Side-chain swaps in a nanobody against a DUF6953 family protein

The target was a DUF6953 family protein from Pseudomonadota, possibly a single domain of it: MKATASDAAAWMKNFIESNAILYQEVAVGEIIRQFGDHLSTVNSNGNLAISAAVLKVFNTITGNDVVWVRSERMWRKRQPYDSPGRQQP

The starting nanobody, numbered sequentially along its chain, was: QVQLQESGGGLVQAGGSLRLSCAGSGRLSDYEFVAWFRQAPGKEREFVSSIYFDNGLTVYRDSVKGRFTIARDNAANAVYLQMNSLKPEDTAVYYCAAYDRPTNKLYWGQGTQVTVSS

Predicted starting complex, target first:
């Protein structure tokens, strides 16, 4: 049986809980290795990325508690200094 | 749990090269991957490169592709980061980390300073 988008998203959430920060490059590599390359995609730049299905579930199960830091290409727990919303510069 | 120690940092002129080493108190090949991260003053820590021990798969941050090479040496129980064509923006403290999949934990070294002068 193939691993699901929910399996990969749960791993992402648990990784952040254990390690505080999850870099996109780490996430895509581990998702491919643990759950399979069907949960990855190739973006418009030709680079490996996490599938939209995984990110949809991840965004849902982490809600406002996790932010995306665009400049560092990583997720981390929300901090008091963060702007409203999931996206941070 | 493994204890990691980086070495090989220092001061180098732009265009120069350095080789960083990450040595472990326990067998590094028991871990899923070893990765290098770096942190410049006033910035958040960023991913640089990783290597998986079972198949040698490597991953690089785009800004270091073609300039940096990660390699493993199981006999020496070490992972290396060969840094070529260094730029002032590569100046940072470099950390290695080993990922233990069963505990879902990264174990971090203490860091080694790399300074690239223009």
């Amino acid at each position: 049986m193939k691993a699901t988008a929910s399996d990969a998203a749960a791993w992402m959430k648990n990784f952040i809980e254990s390690n505080a920060i999850l870099y996109q490059e780490v996430a895509v590599g581990e998702i491919i290795r643990q759950f399979g390359d069907h949960l990855s995609t190739v973006n418009s730049n030709g680079n490996l990325a996490i599938s939209a299905a995984v990110l949809k579930v991840f965004n849902t199960i982490t809600g406002n508690d996790v932010v995306w830091v665009r400049s560092e290409r990583m997720w981390r727990k929300r901090q008091p200094y963060d702007s409203p919303g999931r996206q941070q510069p | 749990q493994v204890q990691l120690q980086e070495s090989g940092g220092g001061l180098v002129q732009a265009g120069g090269s350095l080789r960083l080493s990450c040595a472990g108190s326990g067998r590094l090949s028991d871990y899923e991957f070893v990765a290098w991260f770096r942190q410049a003053p006033g910035k958040e820590r960023e991913f640089v490169s990783s290597i998986y021990f079972d198949n040698g798969l490597t991953v690089y941050r785009d800004s270091v592709k073609g300039r940096f090479t990660i390699a493993r040496d199981n006999a020496a129980n070490a992972v290396y980061l060969q840094m070529n064509s260094l730029k002032p923006e590569d100046t940072a403290v470099y950390y290695c980390a080993a990922y233990d999949r069963p505990t879902n934990k990264l174990y971090w070294g203490q860091g080694t300073q790399v300074t690239v002068s223009s």

All structures and binding changes described here were predicted by computation, and none was measured.

1. Y99→H, in the binder's CDR3, was likely a major setback. In the template (the best design so far, here the starting one), Y99 hydrogen-bonded to target W11 and packed against target F15 and E30. With histidine, the model could not place the binder reliably. The smaller, more polar ring probably could not span the same distance or cover F15 as well.

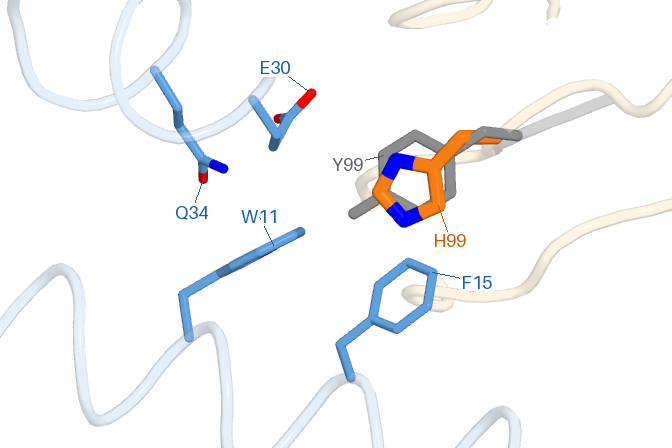
Y99→H near target W11, F15, E30 and Q34, with the old side chain in gray, the new one in orange and target residues in blue. Here and below, any dashes link polar atoms that lie close in one sampled model; the text counts only contacts that most of the models share.

2. Y52→L, in CDR2, made the binder far worse in predicted binding. Y52 had hydrogen-bonded to both the side chain and the backbone of target E30 while resting against target R33. The variant had no dependable docked structure. Leucine offers neither a flat aromatic face nor a side-chain hydrogen-bond donor, and either loss could have mattered. The template kept Y52.

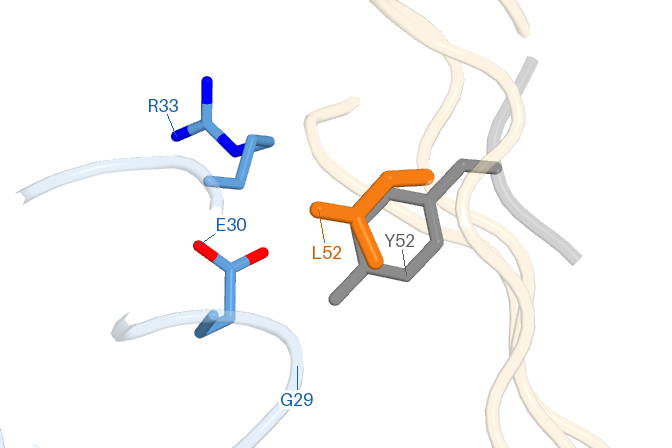
Y52→L beside target G29, E30 and R33.

3. Y99→N was worth a look, as it sharply impaired predicted binding. As with histidine, the binder's position became uncertain, so there were no new contacts to read. Asparagine can form hydrogen bonds, but it is much shorter than tyrosine and has no ring to lay against target F15. Polarity alone did not seem to be enough here, and Y99 stayed.

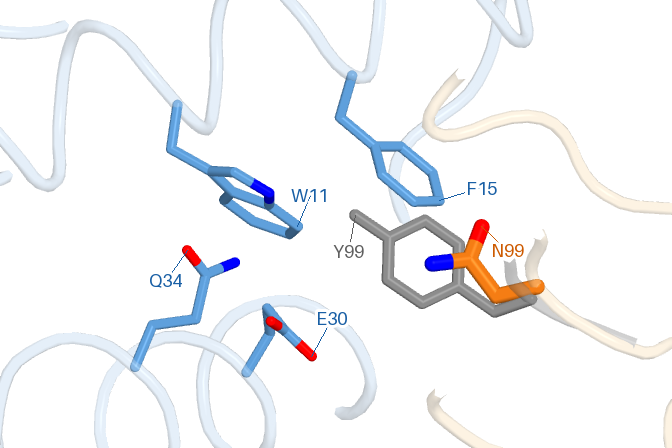
Y99→N among target W11, F15, E30 and Q34.

4. Y52→W was likely a large improvement. Tryptophan gave up tyrosine's hydrogen bond to the backbone of target E30 but kept the one to its side chain, and it packed across target V26, G29, E30 and R33. Nearby binder residues gained packing too: D54 on target R33, L57 on G29 and V59 on E25. The broad indole probably suited this stretch of helix because G29, having no side chain, leaves room for a large ring, while the indole NH can still donate to a carboxylate. This variant became the template.

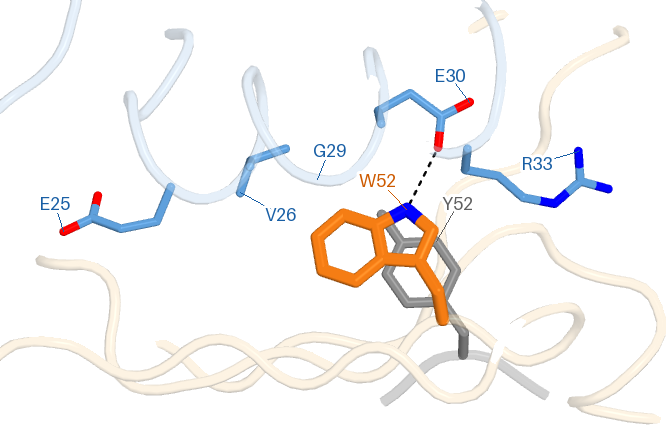
Y52→W alongside target E25, V26, G29, E30 and R33.

5. F33→K, in CDR1, left the binder much worse in modelled binding. In the template, F33 packed against target V26, a small nonpolar side chain. With lysine, no trustworthy complex emerged. Although the acidic target E30 lay close by, putting a flexible, charged side chain against valine probably cost more than any attraction could repay. The swap was dropped.

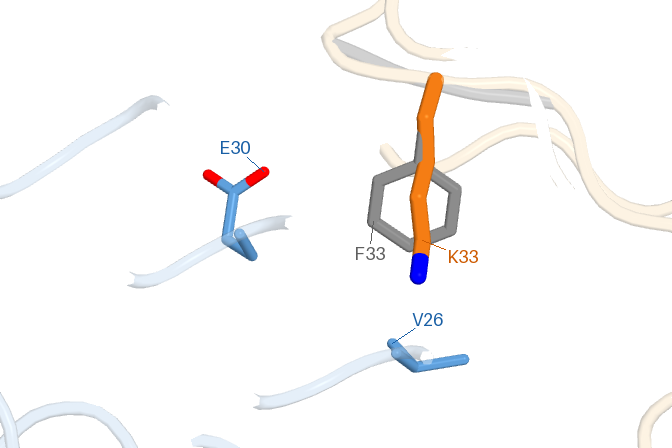
F33→K near target V26 and E30, with the variant overlaid on the template's pose.

6. F33→Y merited a look, and it severely weakened predicted binding. The swap added only a hydroxyl to the ring that touched target V26, yet the model no longer settled on a binding mode. The contacts did not show why. One possibility is that the site was too tight or too nonpolar for the extra oxygen. The template retained F33.

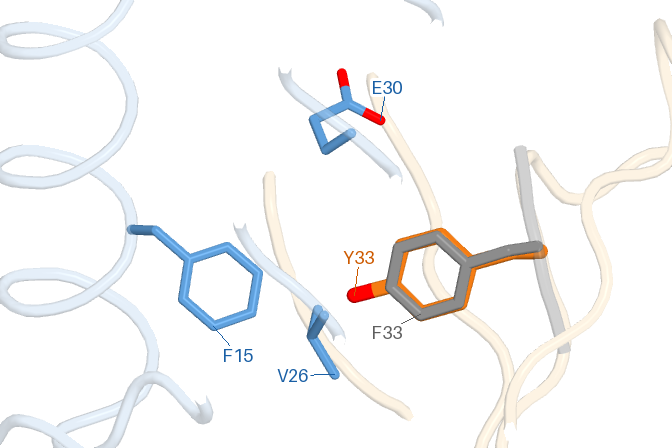
F33→Y near target F15, V26 and E30.

7. E32→S in CDR1 and T58→I in CDR2 were together likely an improvement. Binder E32 had formed a salt bridge with target R33, but it also pressed against the like-charged target E30. Serine hydrogen-bonded to E30 instead, and binder R101 picked up a salt bridge to that residue. Binder K105 lost a hydrogen bond to the backbone of target S18, and binder L106 lost its packing on target F15. Position 58 made no lasting target contact with either side chain. Relief of charge repulsion is a plausible explanation, but neither swap was tested alone. Both entered the template.

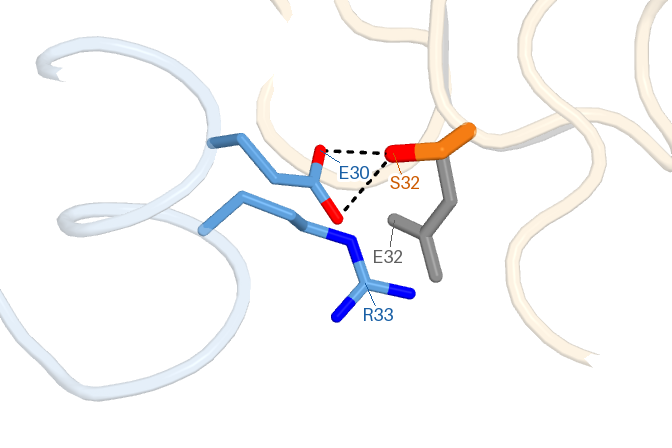
E32→S next to target E30 and R33.

8. N55→S in CDR2, with K105→R in CDR3, left predicted binding about the same. N55 had only grazed target I32 and R33, whereas serine hydrogen-bonded to R33 and packed against it. At position 105, arginine merely brushed target N19, as lysine had. Elsewhere in the binder, L57 gained packing on target R33 and L106 on N19, and R101 no longer sat close to the like charge of R33. These favorable-looking changes brought no net gain, a reminder that new contacts need not mean a better design. Neither swap was kept.

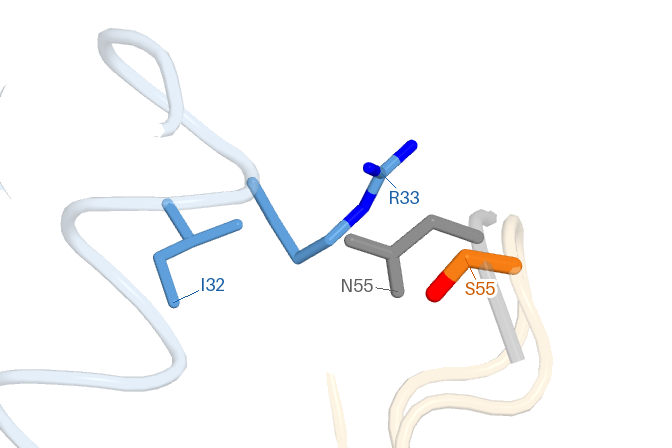
N55→S beside target I32 and R33.

9. F33→K got another look, now on the template carrying S32 and I58, and it greatly impaired predicted binding. Once more the ring on target V26 was gone and the binder could not be placed with confidence. Removing the neighboring negative charge at binder position 32 had not made lysine acceptable, which suggested that the trouble lay at position 33 itself. F33 remained.

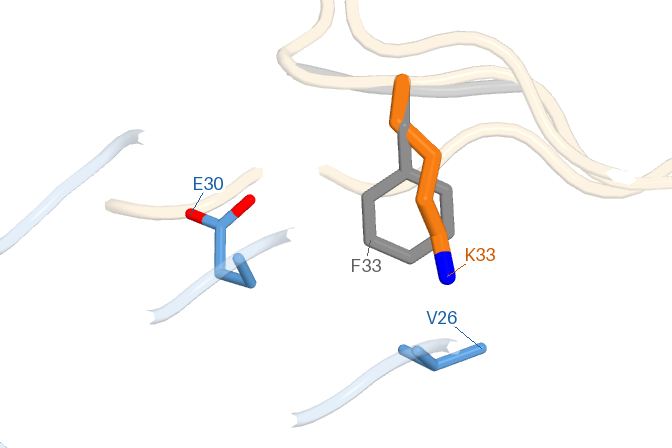
F33→K by target V26 and E30, with the variant superimposed on the template's pose.

10. W52→F was likely a setback. Phenylalanine still packed on target V26, G29 and E30, but it lost the hydrogen bond to E30 and the contact with R33. Binder L57 also left target G29, and binder E44 left target E72. A new salt bridge from binder R61 to target E72, and packing of binder L106 on target F15 and N19, did not compensate. An aromatic ring seemed enough to hold the binder in place, unlike leucine earlier, while tryptophan's size and donor probably added more. W52 stayed.

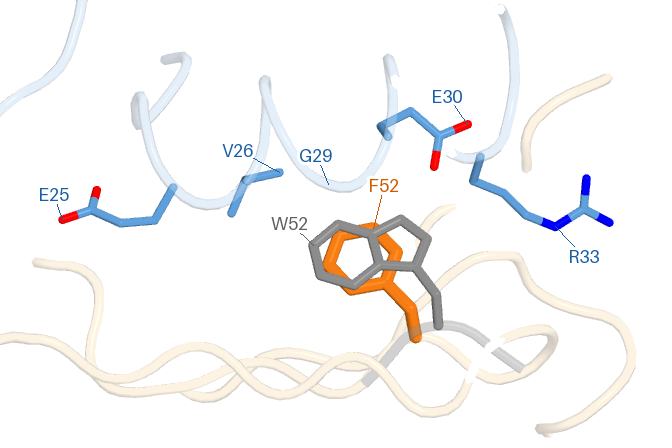
W52→F against target E25, V26, G29, E30 and R33.

11. Y99→F and K105→M, both in CDR3, made the binder worse in computed binding. F99 preserved the packing on target F15 and E30 but, lacking a hydroxyl, lost the hydrogen bond to target W11. M105 packed on target S18, where lysine had only skimmed N19, and binder F33 gained contact with target E30. The missing hydrogen bond was a reasonable suspect, though the pairing prevented firm blame. The complex did hold together, unlike with H99 or N99, consistent with a need for a six-membered aromatic ring. Both swaps were discarded.

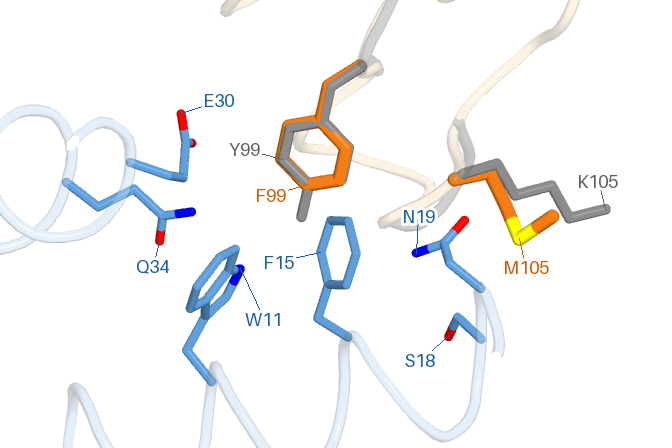
Y99→F and K105→M with target W11, F15, S18, N19, E30 and Q34.

12. D54→E, in CDR2, was worth a look, as it hardly moved predicted binding. Both acids packed against target R33 and formed a salt bridge with it, and in the variant binder N55 also packed on R33. The long, flexible arginine could presumably meet a carboxylate at either reach. With nothing gained overall, the template kept D54.

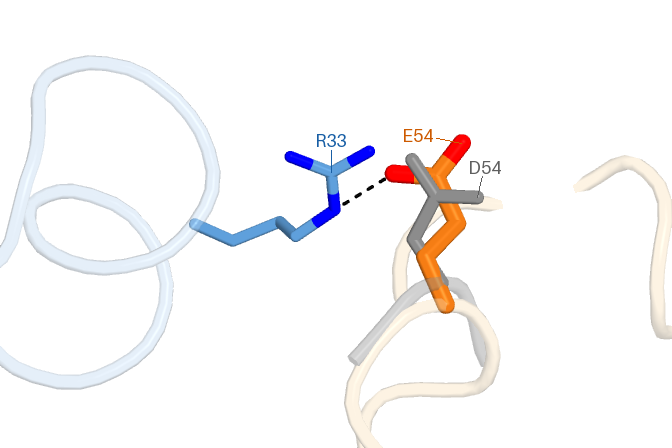
D54→E facing target R33.

13. F33→S in CDR1, combined with N104→P in CDR3, was likely a major setback. F33 had covered target V26. N104 had hydrogen-bonded to the backbone of target N14 and to S18, and through its own backbone to N19. The variant gave no reliable complex. Serine is probably too small and polar to stand in for the ring, while proline lacks both the side-chain amide and a backbone NH and restricts loop shape. Either swap could have been responsible, and neither was carried forward.

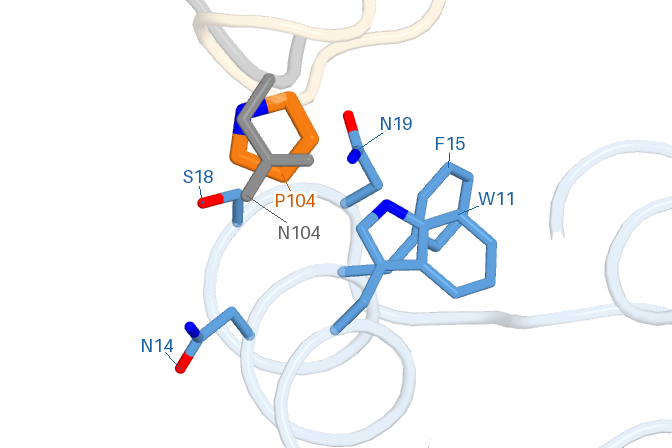
N104→P near target W11, N14, F15, S18 and N19, with the variant laid over the template's pose.

14. W52→Y in CDR2, with R101→Y in CDR3, made the binder worse in predicted binding. Y52 hydrogen-bonded to the backbone of target V26 and E30 and packed on G29, E30 and R33, but it lacked tryptophan's packing on V26 and its bond to the E30 side chain. Y101 kept only arginine's packing on target Q34, while binder S32 gained a hydrogen bond and packing with target R33. The earlier gain from Y52→W cast suspicion on the reversal, but this variant alone could not separate the swaps. The template was unchanged.

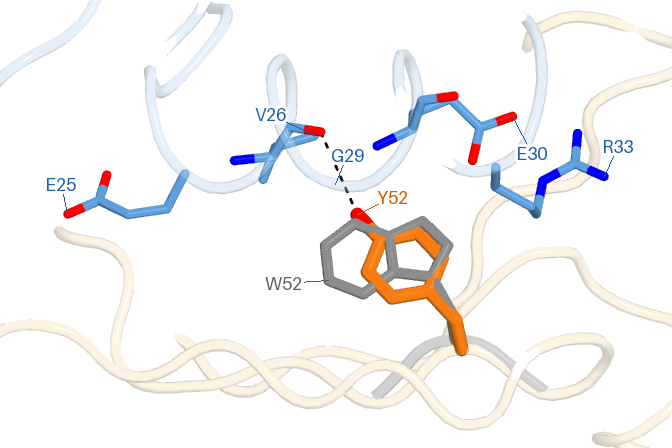
W52→Y beside target E25, V26, G29, E30 and R33.

15. R101→Y on its own deserved a look, and it improved predicted binding. R101 had formed a salt bridge with target E30 and packed on Q34, but it also lay against the like-charged target R33. Tyrosine retained just the Q34 contact, and binder S32 again gained a hydrogen bond and packing with R33. Removing the repulsion, and perhaps freeing R33 to meet S32, apparently outweighed the lost salt bridge. The result also pointed to W52→Y as the harmful swap in the previous variant. Y101 joined the template.

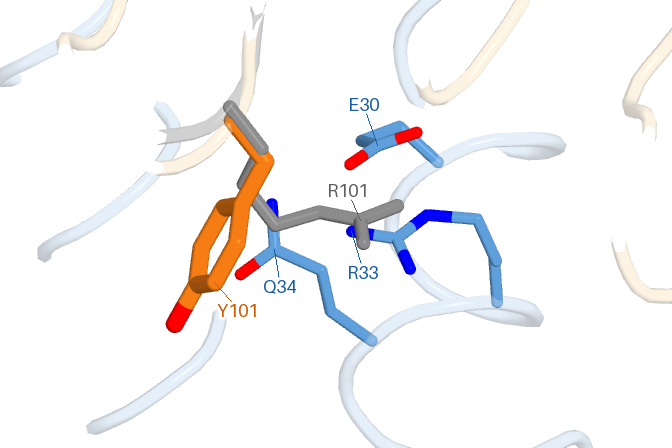
R101→Y near target E30, R33 and Q34.

16. F33→Y in CDR1, paired with D54→Y in CDR2, was likely a severe setback. The template's F33 packed on target V26, and its D54 packed on target R33 and formed a salt bridge with it. The variant could not be docked with any certainty. F33→Y alone had done the same on an earlier template, so this result said little about tyrosine at position 54, even though that swap removed the charge facing R33. Neither was kept.

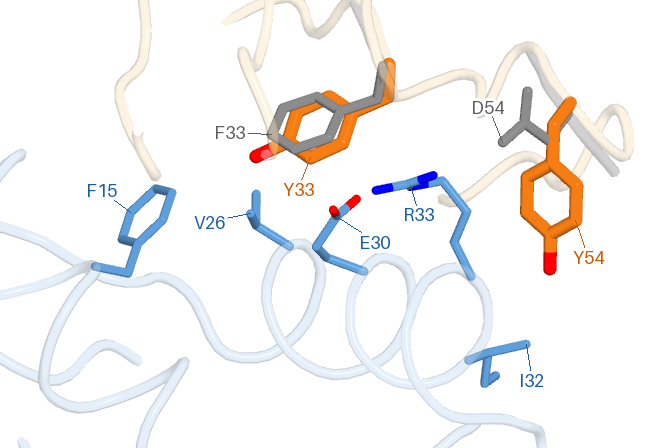
F33→Y and D54→Y among target F15, V26, E30, I32 and R33, with the variant overlaid on the template's pose.

The best design was variant 15, which carried E32→S, Y52→W, T58→I and R101→Y. Its interface was modelled with confidence, and it was predicted to bind far better than the starting nanobody.

Its sequence was: QVQLQESGGGLVQAGGSLRLSCAGSGRLSDYSFVAWFRQAPGKEREFVSSIWFDNGLIVYRDSVKGRFTIARDNAANAVYLQMNSLKPEDTAVYYCAAYDYPTNKLYWGQGTQVTVSS

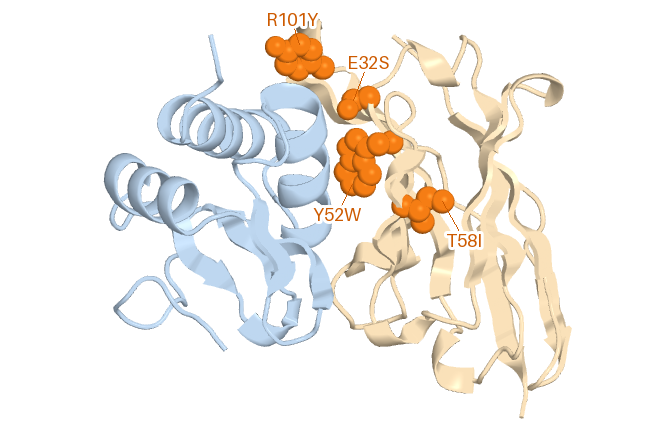
The whole final complex, with the target in pale blue, the binder in pale orange and the side chains that differ from the start as orange spheres.

For this target, the predictions favored a binder that covers the helical surface from V26 to R33 with aromatic side chains. Binder position 52 did best with tryptophan, which combined broad packing with a hydrogen bond to target E30. Position 33 favored phenylalanine against target V26, and position 99 favored tyrosine, packed on target F15 and bonded to W11.

Because target E30 and R33 are neighbors of opposite charge, a charged binder residue that attracts one can repel the other. The predictions favored neutral, polar side chains there: tyrosine at 101 and, with the caveat that it arrived alongside I58, serine at 32. At position 54, which paired with R33, either acid served.

The final model also showed binder N104 and the L106 backbone hydrogen-bonding along target N14, S18 and N19, and framework F37, R45 and F47 gathered around target Y23, though no variant tested these individually. The swaps to avoid, by these predictions, were small polar residues at 99, anything tried other than tryptophan at 52 (leucine above all), and added charge or even a hydroxyl at 33.